# Engineering an antibody Fv against a DUF1811 protein

The target is a DUF1811 domain-containing protein from Bacillales, or possibly one domain of it: MRYSDMNEIELVKETERLRREAKRKVNEGKFHEVNVLEQKYYFAKSYLMNPEDIEPGTVYHVHGEAGIFKVNFVRGVMAWGYVNNQHPEVAFPIGRLYRPDWSDKGDCNE

The starting binder is an antibody Fv: VH: EVQLQQSGPELVKPGASVKVSCKASGYNFISSYFYWVKQSHGKSLEWIGYIRLADLFTSYNQKFKGKATLTVDKSSSTAFMHLNSLTSEDSAVYYCARDVVYAGIVEEYWGQGTSVTVSS VL: DIVLTQSPASLAVSLGQRATISCKASQSLKKKKKNYLNWYQQKPGQPPKLLIYAASILMSAIPARFSGSGSGTDFTLNIHPVQEEDAATYYCQQFLKTPWTFGGGTKLEIK

A model of the two together, with the target as the first chain:
């Protein structure tokens, strides 16, 4: 079932499942599986968010990517923009975006 | 297994410099901070500063500006703290720590500590 | 700088009883319903270990006998029932504003 077809209850259950599985794989040392679980988690989370909370023209960090992402526009659950002001334009699920808040340790995605 | 391995103990003379390393192993957490903490014998913990991996932004406790310099080598997943112009007041155990976020989970990892002894 | 004052500086608690440790901040640590206060445990020869995140969130693998409470400027760490392995020094730490600061510590002994 695609995440776009899930209701809120199903999406919450899926994000919880993905969190537990990701933690298990880290604890087991199966790191090659963790990145895929993270990407699924943030993609599912994107469908639980309001796309209007992402501000075009604003700089964000992206979970799992280095650099600064400046959003040009949001279409559906995908934010389009440039990493480090460099071509090509790329897209990330909005659930992967967080604001750089250098005063908050460990509070980078809520 | 996720670990932070710090470099070994340092015994140095006043006026010298040291560079403490902190190598991260295990999953490559990009959404993370490295930060450093000083603990003098029998005393509390003092935050030195952090470096944020996403943009390499650094923030220092004013007390340690000019004393400590924080850097990271992303290719080796190693954080460094350089201490200059050492005095006996710099003798302490120094810890590196890493706050990470993965799949909405917040975790914190600590190195084993590096003892720095400044003796005349 | 935000000053954190812990009390008591040390306490001795009988096995199975309750240990209560206080941390008071020189200014409110609350912002947008979140309290920016952590609790750490440190045993001799070991690094600190994060027990409680944001005043009340128990970190994974930390036993349920540890709990945190409080808001604003007044925070409490409770350990009940105290076990022998809980003998350690406990620190509060704020992360609202740089420099991030620690309390002076509270040494817990099992009598």

The site spans a helical face (Arg19 to Tyr42), a loop around His61 and His63, and a C-terminal stretch containing Trp102 and Lys105. Binder residues are prefixed H: (heavy) or L: (light) and numbered sequentially along each chain; residues without a prefix belong to the target. Every structure and binding outcome here comes from computation, not measurement.

## CDR-H1 and its neighbors

Step 1 makes the mutant H:Ile30→Asp + H:Ile105→Lys + L:Thr98→Asn; predicted binding is greatly diminished. Originally, H:Ile30 rests against Gly64 and Glu65, H:Ile105 lies on Arg19 and Lys23, and L:Thr98 grazes Trp102. The variant cannot be placed reliably on the target. Repulsion is plausible, since an acid would approach Glu65 and a lysine would approach basic residues, but the effects cannot be separated. The starting design remains the current lead.

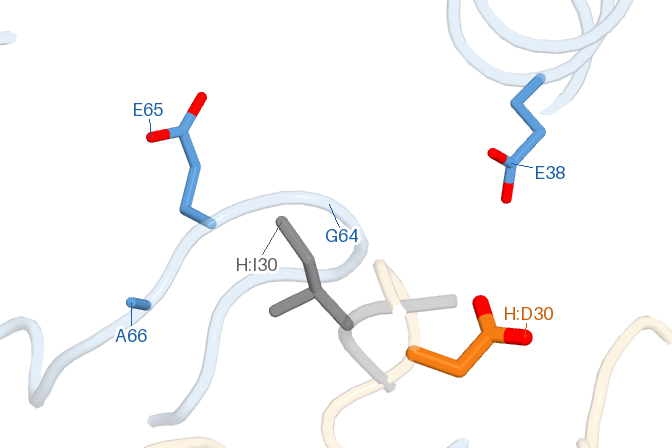
H:Ile30→Asp, overlaid on the earlier pose near Gly64, Glu65 and Ala66, with the old side chain gray, the new one orange and target residues blue. In every panel, a dashed line is a polar contact in that particular model; the text counts only contacts that most of the models share.

When H:Ile30→Thr is put into the binder in step 2, predicted affinity roughly holds. Threonine, branched like isoleucine, gives up packing on Glu65 but stays against Gly64 and hydrogen-bonds to its backbone. The exchange appears even, and H:Ile30 stays.

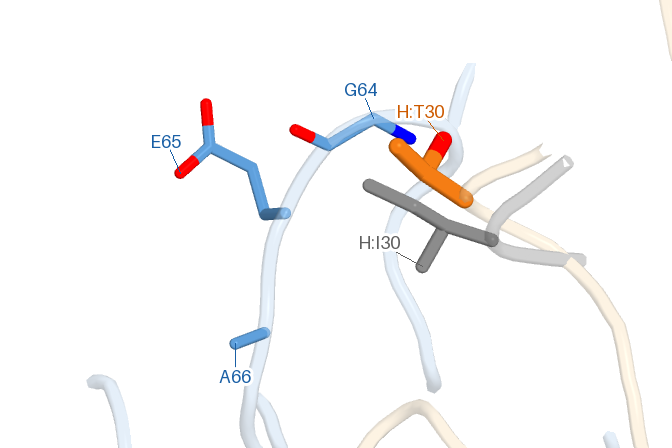
H:Ile30→Thr beside Gly64, Glu65 and Ala66.

In step 3, predicted affinity for the H:Gly26→Tyr + H:Tyr27→Phe + L:Tyr36→Leu variant goes up. Glycine offers Phe31 almost nothing, whereas H:Tyr26 packs against it, and H:Phe29 joins in. H:Tyr27 had touched Phe31 and Val34 and hydrogen-bonded to Glu38, but its replacement has no stable contact; neither residue at L:36 has one. The aromatic cluster around Phe31 may outweigh the lost bond, although no substitution is isolated here. All three enter the current lead.

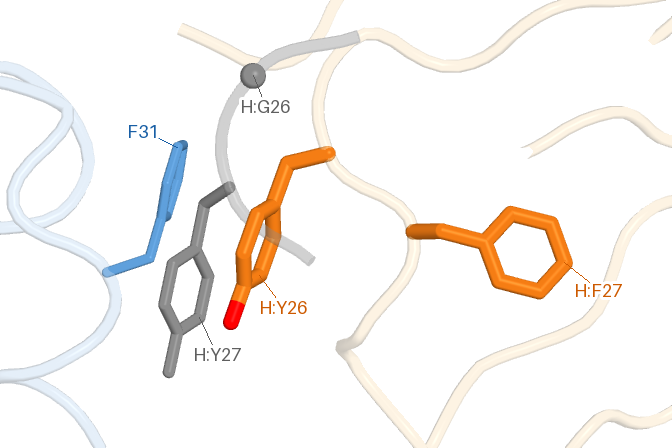
H:Tyr27→Phe + H:Gly26→Tyr beside Phe31, with the old binder overlaid on the new pose.

Step 4 examines H:Tyr33→Arg + H:Asp99→Thr, and modelled binding improves. H:Tyr33 had hydrogen-bonded to the backbone of Asp104; arginine forms a salt bridge with that residue and bonds to the backbone of Trp102. H:Thr99 packs against Lys105, replacing the aspartate's salt bridge. Lys105 still has the acidic H:Glu108 and gains a hydrogen bond from L:Tyr40, which may make the aspartate dispensable. The credit cannot be divided, and both substitutions are kept.

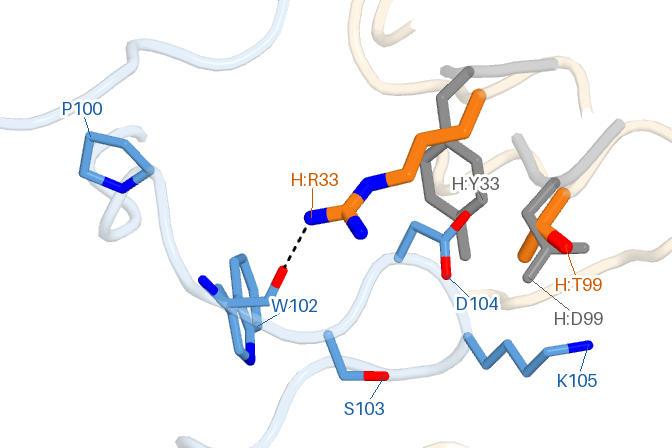
H:Tyr33→Arg + H:Asp99→Thr near Trp102, Asp104 and Lys105.

The step 5 reversion, H:Tyr26→Gly + H:Phe27→Tyr, is predicted to disfavor complex formation. H:Tyr27 recovers its packing and its bond to Glu38, but H:26, H:Val2 and H:Phe29 no longer pack on Phe31, and H:Glu1 loses a backbone hydrogen bond to Val26. The newer arrangement around Phe31 seems the more valuable, and it is retained.

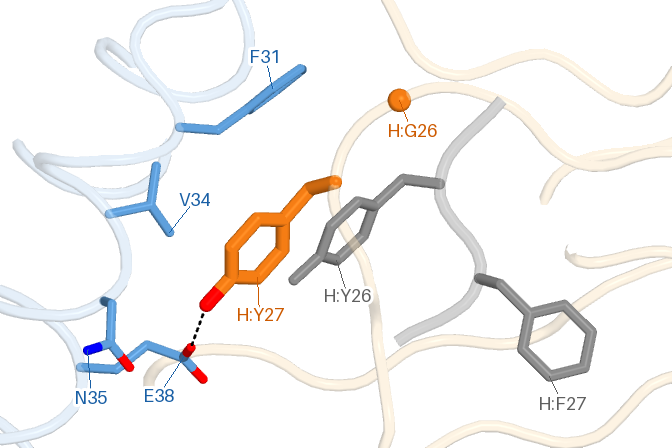
H:Phe27→Tyr + H:Tyr26→Gly near Phe31, Val34 and Glu38, with the old binder overlaid on the new pose.

## Around His61, Phe31 and Lys105

Carrying H:Asp55→Trp + H:Tyr109→Pro + L:Tyr53→Glu, the step 6 binder is severely impaired in predicted binding relative to the current lead. Tryptophan keeps the aspartate's contacts with His61 and reaches Gly67 and Ile68, but H:Ala54 loses its packing on His61 and H:Ser31 its bonds to His63 and Tyr98. Glutamate fails to reproduce the bonds from L:Tyr53 to the backbone of Lys105 and Gly106. Proline removes only a glancing contact with Val26, though it could distort the base of CDR-H3. Any of these may contribute, and none is kept.

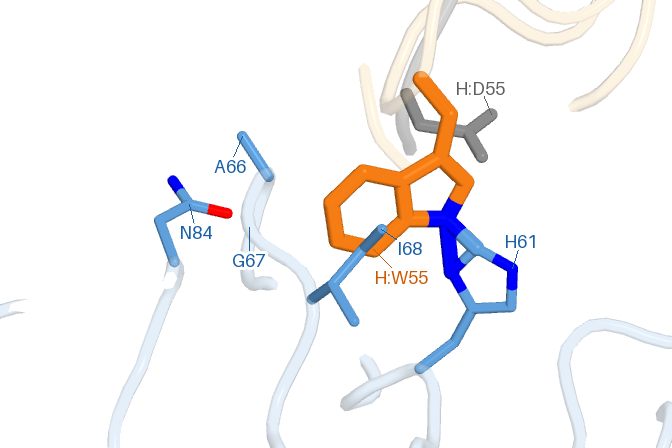
H:Asp55→Trp near His61, Gly67 and Ile68.

Step 7 gives the mutant H:Tyr26→Gly + H:Arg33→Met + H:Thr99→Gln; predicted binding is diminished. Glycine again removes the ring from Phe31. Methionine trades the arginine's bonds to Asp104 and Trp102 for packing on Lys105, while glutamine keeps the threonine's Lys105 contact and bonds to the backbone of Gly106. These additions apparently fail to offset the losses, and the variant is set aside.

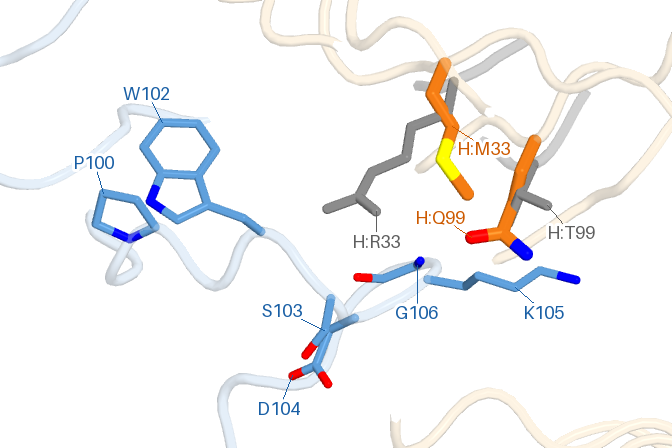
H:Arg33→Met + H:Thr99→Gln near Trp102, Asp104, Lys105 and Gly106.

When H:Tyr26→Gly is introduced alone in step 8, predicted affinity falls. H:Phe27 now packs on Phe31 and Val34, but the tyrosine's packing is gone, along with H:Phe29 on Phe31 and the H:Glu1 bond to Val26. This isolates the value of H:Tyr26, which stays. It probably both covers Phe31 and helps position its neighbors.

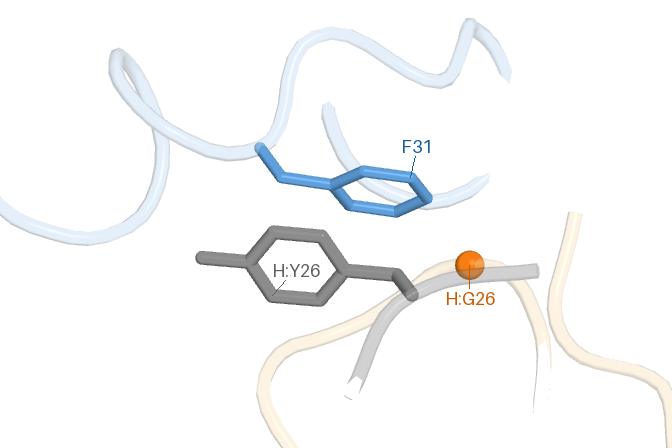
H:Tyr26→Gly beside Phe31.

In step 9, predicted affinity for the H:Asp55→Ser + H:Val101→Tyr variant goes down sharply. Serine loses the aspartate's hold on His61 and only brushes Ala66. Tyrosine extends the valine's His63 contact to Tyr42 and Asn109, yet H:Ser31 and H:Ala54 lose the same contacts as in step 6. Either the missing aspartate or crowding by the ring could unsettle this patch. The current lead stands.

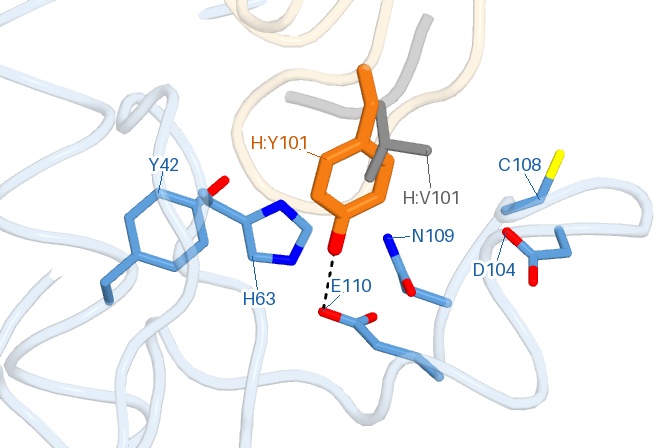
H:Val101→Tyr among Tyr42, His63 and Asn109.

Step 10 concerns H:Ile105→Val + H:Glu108→Val + L:Tyr53→Arg, and modelled binding worsens. The shorter H:Val105 reaches Arg19 but no longer Lys23, H:Val108 forfeits the salt bridge to Lys105, and L:Arg53 bonds to Asn109 instead of the Lys105 and Gly106 backbone. The binder shifts on the target, H:Tyr35 and H:Thr99 release Lys105, and the like-charged L:Lys31 comes close to it. Disruption around Lys105 is a reasonable explanation, and the variant is dropped.

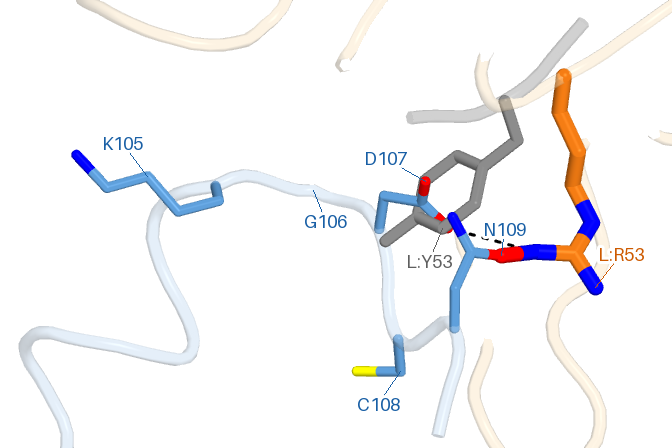
L:Tyr53→Arg near Lys105, Gly106 and Asn109.

In step 11, H:Tyr26→Asn + L:Tyr53→Trp likely disfavors complex formation, according to the prediction. Asparagine still touches Phe31, but without an aromatic face. Tryptophan packs on Lys105 but lacks the tyrosine hydroxyl, and the bonds to the target backbone disappear, as do those of H:Ser31. Merely staying in contact seems insufficient at one or both positions, and both tyrosines remain.

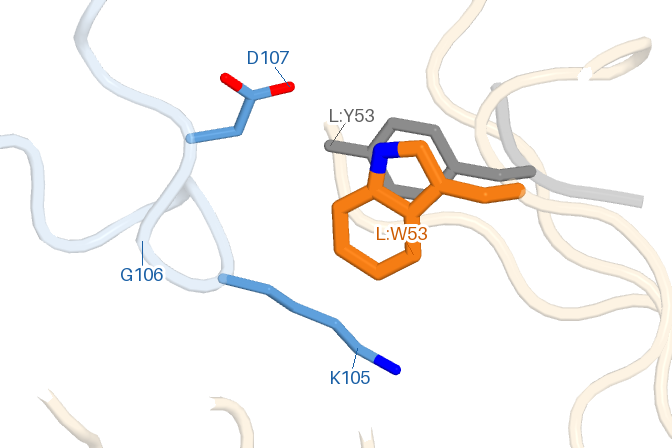
L:Tyr53→Trp beside Lys105, Gly106 and Asp107.

With H:Phe29→Tyr + H:Arg52→Lys + H:Tyr109→Gly, the step 12 binder is greatly impaired in predicted binding. H:Arg52 had packed on His61 and Pro100 and bonded to the Pro100 backbone. Lysine barely reaches His61, suggesting that the flat guanidinium group supplies more than charge. H:Tyr29 also loosens the Phe31 contact, and H:Gly109 no longer brushes Val26. The causes are entangled, and none of the substitutions is adopted.

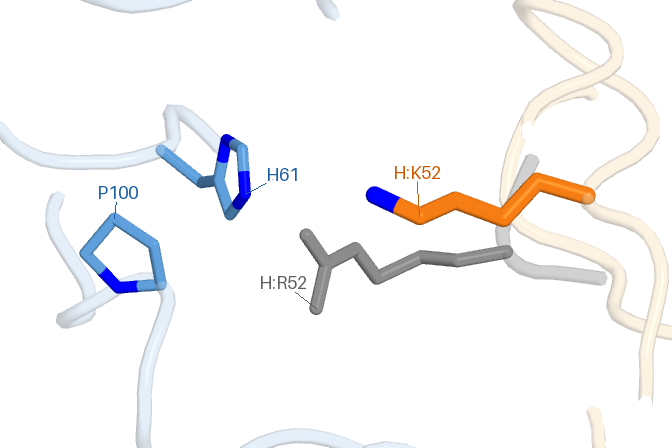
H:Arg52→Lys near His61 and Pro100.

## Trp102 and the flanks of CDR-H3

Step 13 makes the mutant H:Arg33→Ala; predicted binding is enhanced. The salt bridge to Asp104 and the bond to the Trp102 backbone vanish. Instead, alanine packs on Trp102, H:Tyr50 joins it, and L:Lys31 takes over pairing with Asp104. The small side chain probably lets the indole settle against the binder, so even a salt bridge can be worth surrendering. H:Ala33 enters the current lead.

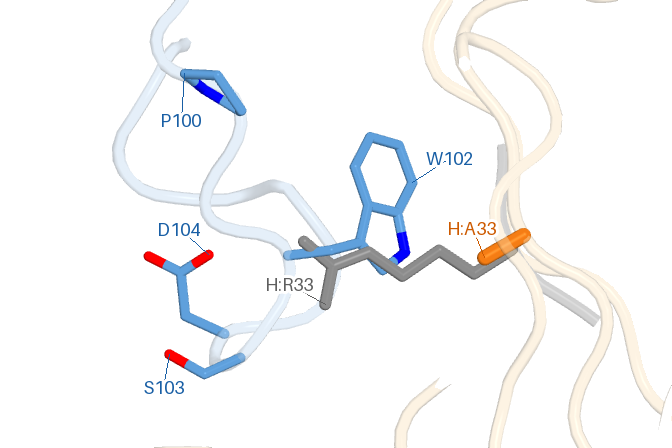
H:Arg33→Ala near Trp102 and Asp104.

When H:Ala33→Ile + H:Tyr109→Leu + L:Phe95→Leu is introduced in step 14, predicted affinity roughly holds. Isoleucine still packs on Trp102, so alanine is not the only fit. L:Leu95 trades the phenylalanine's packing on Asp104 and Lys105 for packing and a backbone hydrogen bond with Ser103, while H:Leu109 loses the faint Val26 contact. Gains and losses may cancel, and the current lead is unchanged.

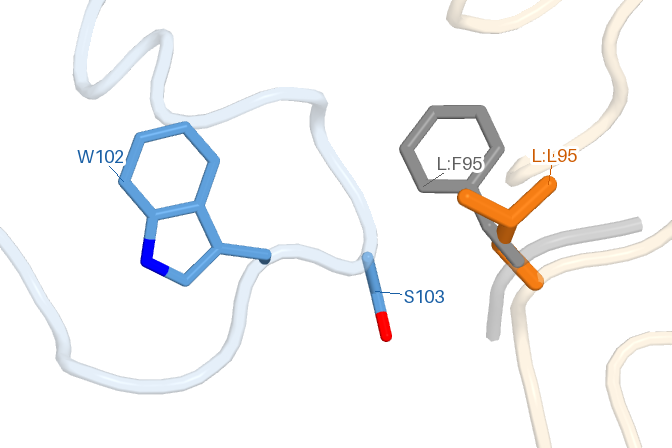
L:Phe95→Leu near Trp102 and Ser103, with the old binder overlaid on the new pose.

In step 15, predicted affinity for the H:Thr99→Leu + H:Ile105→Lys variant drops steeply. No reliable complex emerges, as in step 1, which shares H:Lys105. That recurrence suggests repulsion by Arg19 and Lys23, where isoleucine had packed. The lysine is never tested alone, however, and leucine may also fit poorly where H:Thr99 meets target Lys105. Neither is kept.

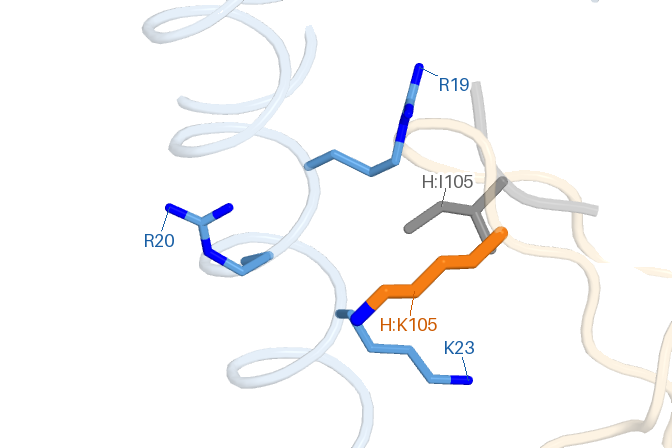
H:Ile105→Lys, overlaid on the earlier pose near Arg19, Arg20 and Lys23.

Step 16 turns to H:Ala33→Val + H:Glu108→Tyr, and modelled binding worsens greatly. Valine loses the Trp102 contact, tyrosine loses the salt bridge to Lys105, and H:Tyr35 releases that lysine too, as in step 10. Because the larger isoleucine is accommodated at H:33 in step 14, the missing glutamate is the stronger suspect, though it is not isolated. The variant is discarded.

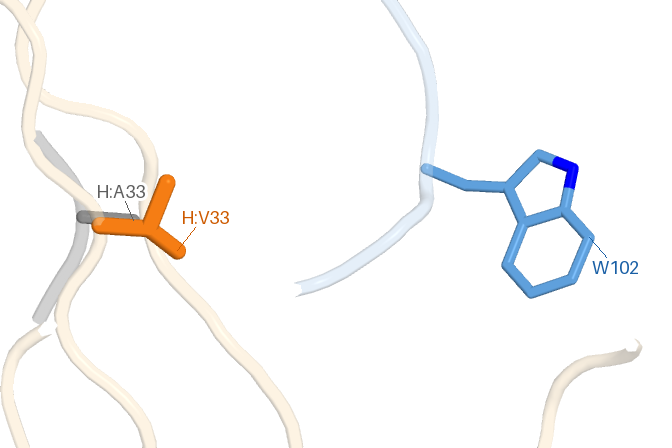
H:Ala33→Val beside Trp102.

In step 17, H:Thr99→Gln is predicted to disfavor complex formation strongly. Glutamine packs on Lys105 just as threonine does, so the local contact does not explain the result. Elsewhere, H:Ile30 leaves Gly64 and L:Tyr53 loses its bond to Asp107, hinting that the longer side chain disturbs the wider fit. H:Thr99 stays.

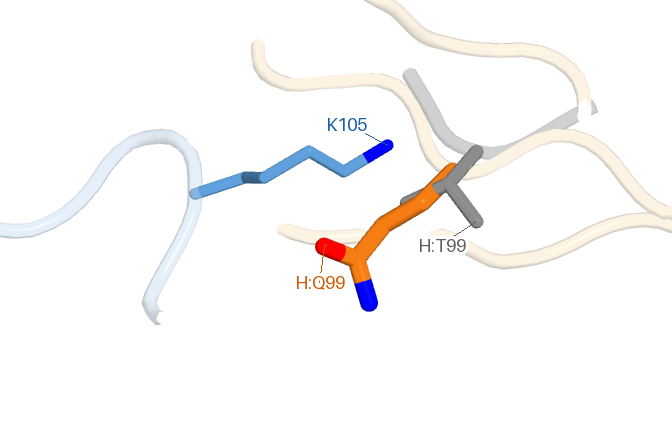
H:Thr99→Gln beside Lys105.

## The assembled interface

The best design overall comes from step 13 and is predicted, with a confidently modelled interface, to bind far better than the start. It carries H:Gly26→Tyr + H:Tyr27→Phe + H:Tyr33→Ala + H:Asp99→Thr + L:Tyr36→Leu.

Its sequence is: VH: EVQLQQSGPELVKPGASVKVSCKASYFNFISSAFYWVKQSHGKSLEWIGYIRLADLFTSYNQKFKGKATLTVDKSSSTAFMHLNSLTSEDSAVYYCARTVVYAGIVEEYWGQGTSVTVSS VL: DIVLTQSPASLAVSLGQRATISCKASQSLKKKKKNLLNWYQQKPGQPPKLLIYAASILMSAIPARFSGSGSGTDFTLNIHPVQEEDAATYYCQQFLKTPWTFGGGTKLEIK

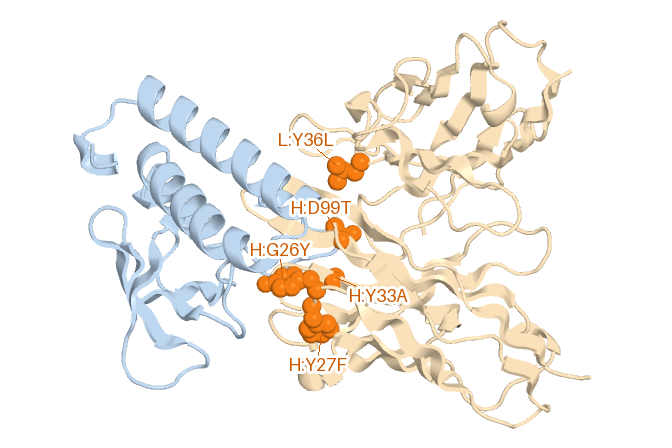
The final complex, with the target pale blue, the binder pale orange and side chains that differ from the start as orange spheres.

The predictions favor aromatic cover for Phe31, supplied by H:Tyr26 and H:Phe29, and nonpolar packing against Trp102, with alanine preferred to arginine at H:33. Around Lys105 they favor an acid at H:108, hydrogen bonds from H:Tyr35 and L:Tyr40, and a compact threonine at H:99, with L:Tyr53 bonding nearby. These positions have the most support, although only H:26, H:33 and H:99 are tested singly among them.

Combined substitutions also argue for keeping H:Arg52 and H:Asp55 against His61, H:Val101 against His63, and the hydrophobic H:Ile105 across Arg19 and Lys23. H:Tyr102 and H:Ala103 sit on the helical face but are never varied, while H:30 accepts isoleucine or threonine. The predictions advise against glycine at H:26 and glutamine at H:99 and, less certainly, against positive charge at H:105, bulk beside the histidines and removal of the acid that pairs with Lys105.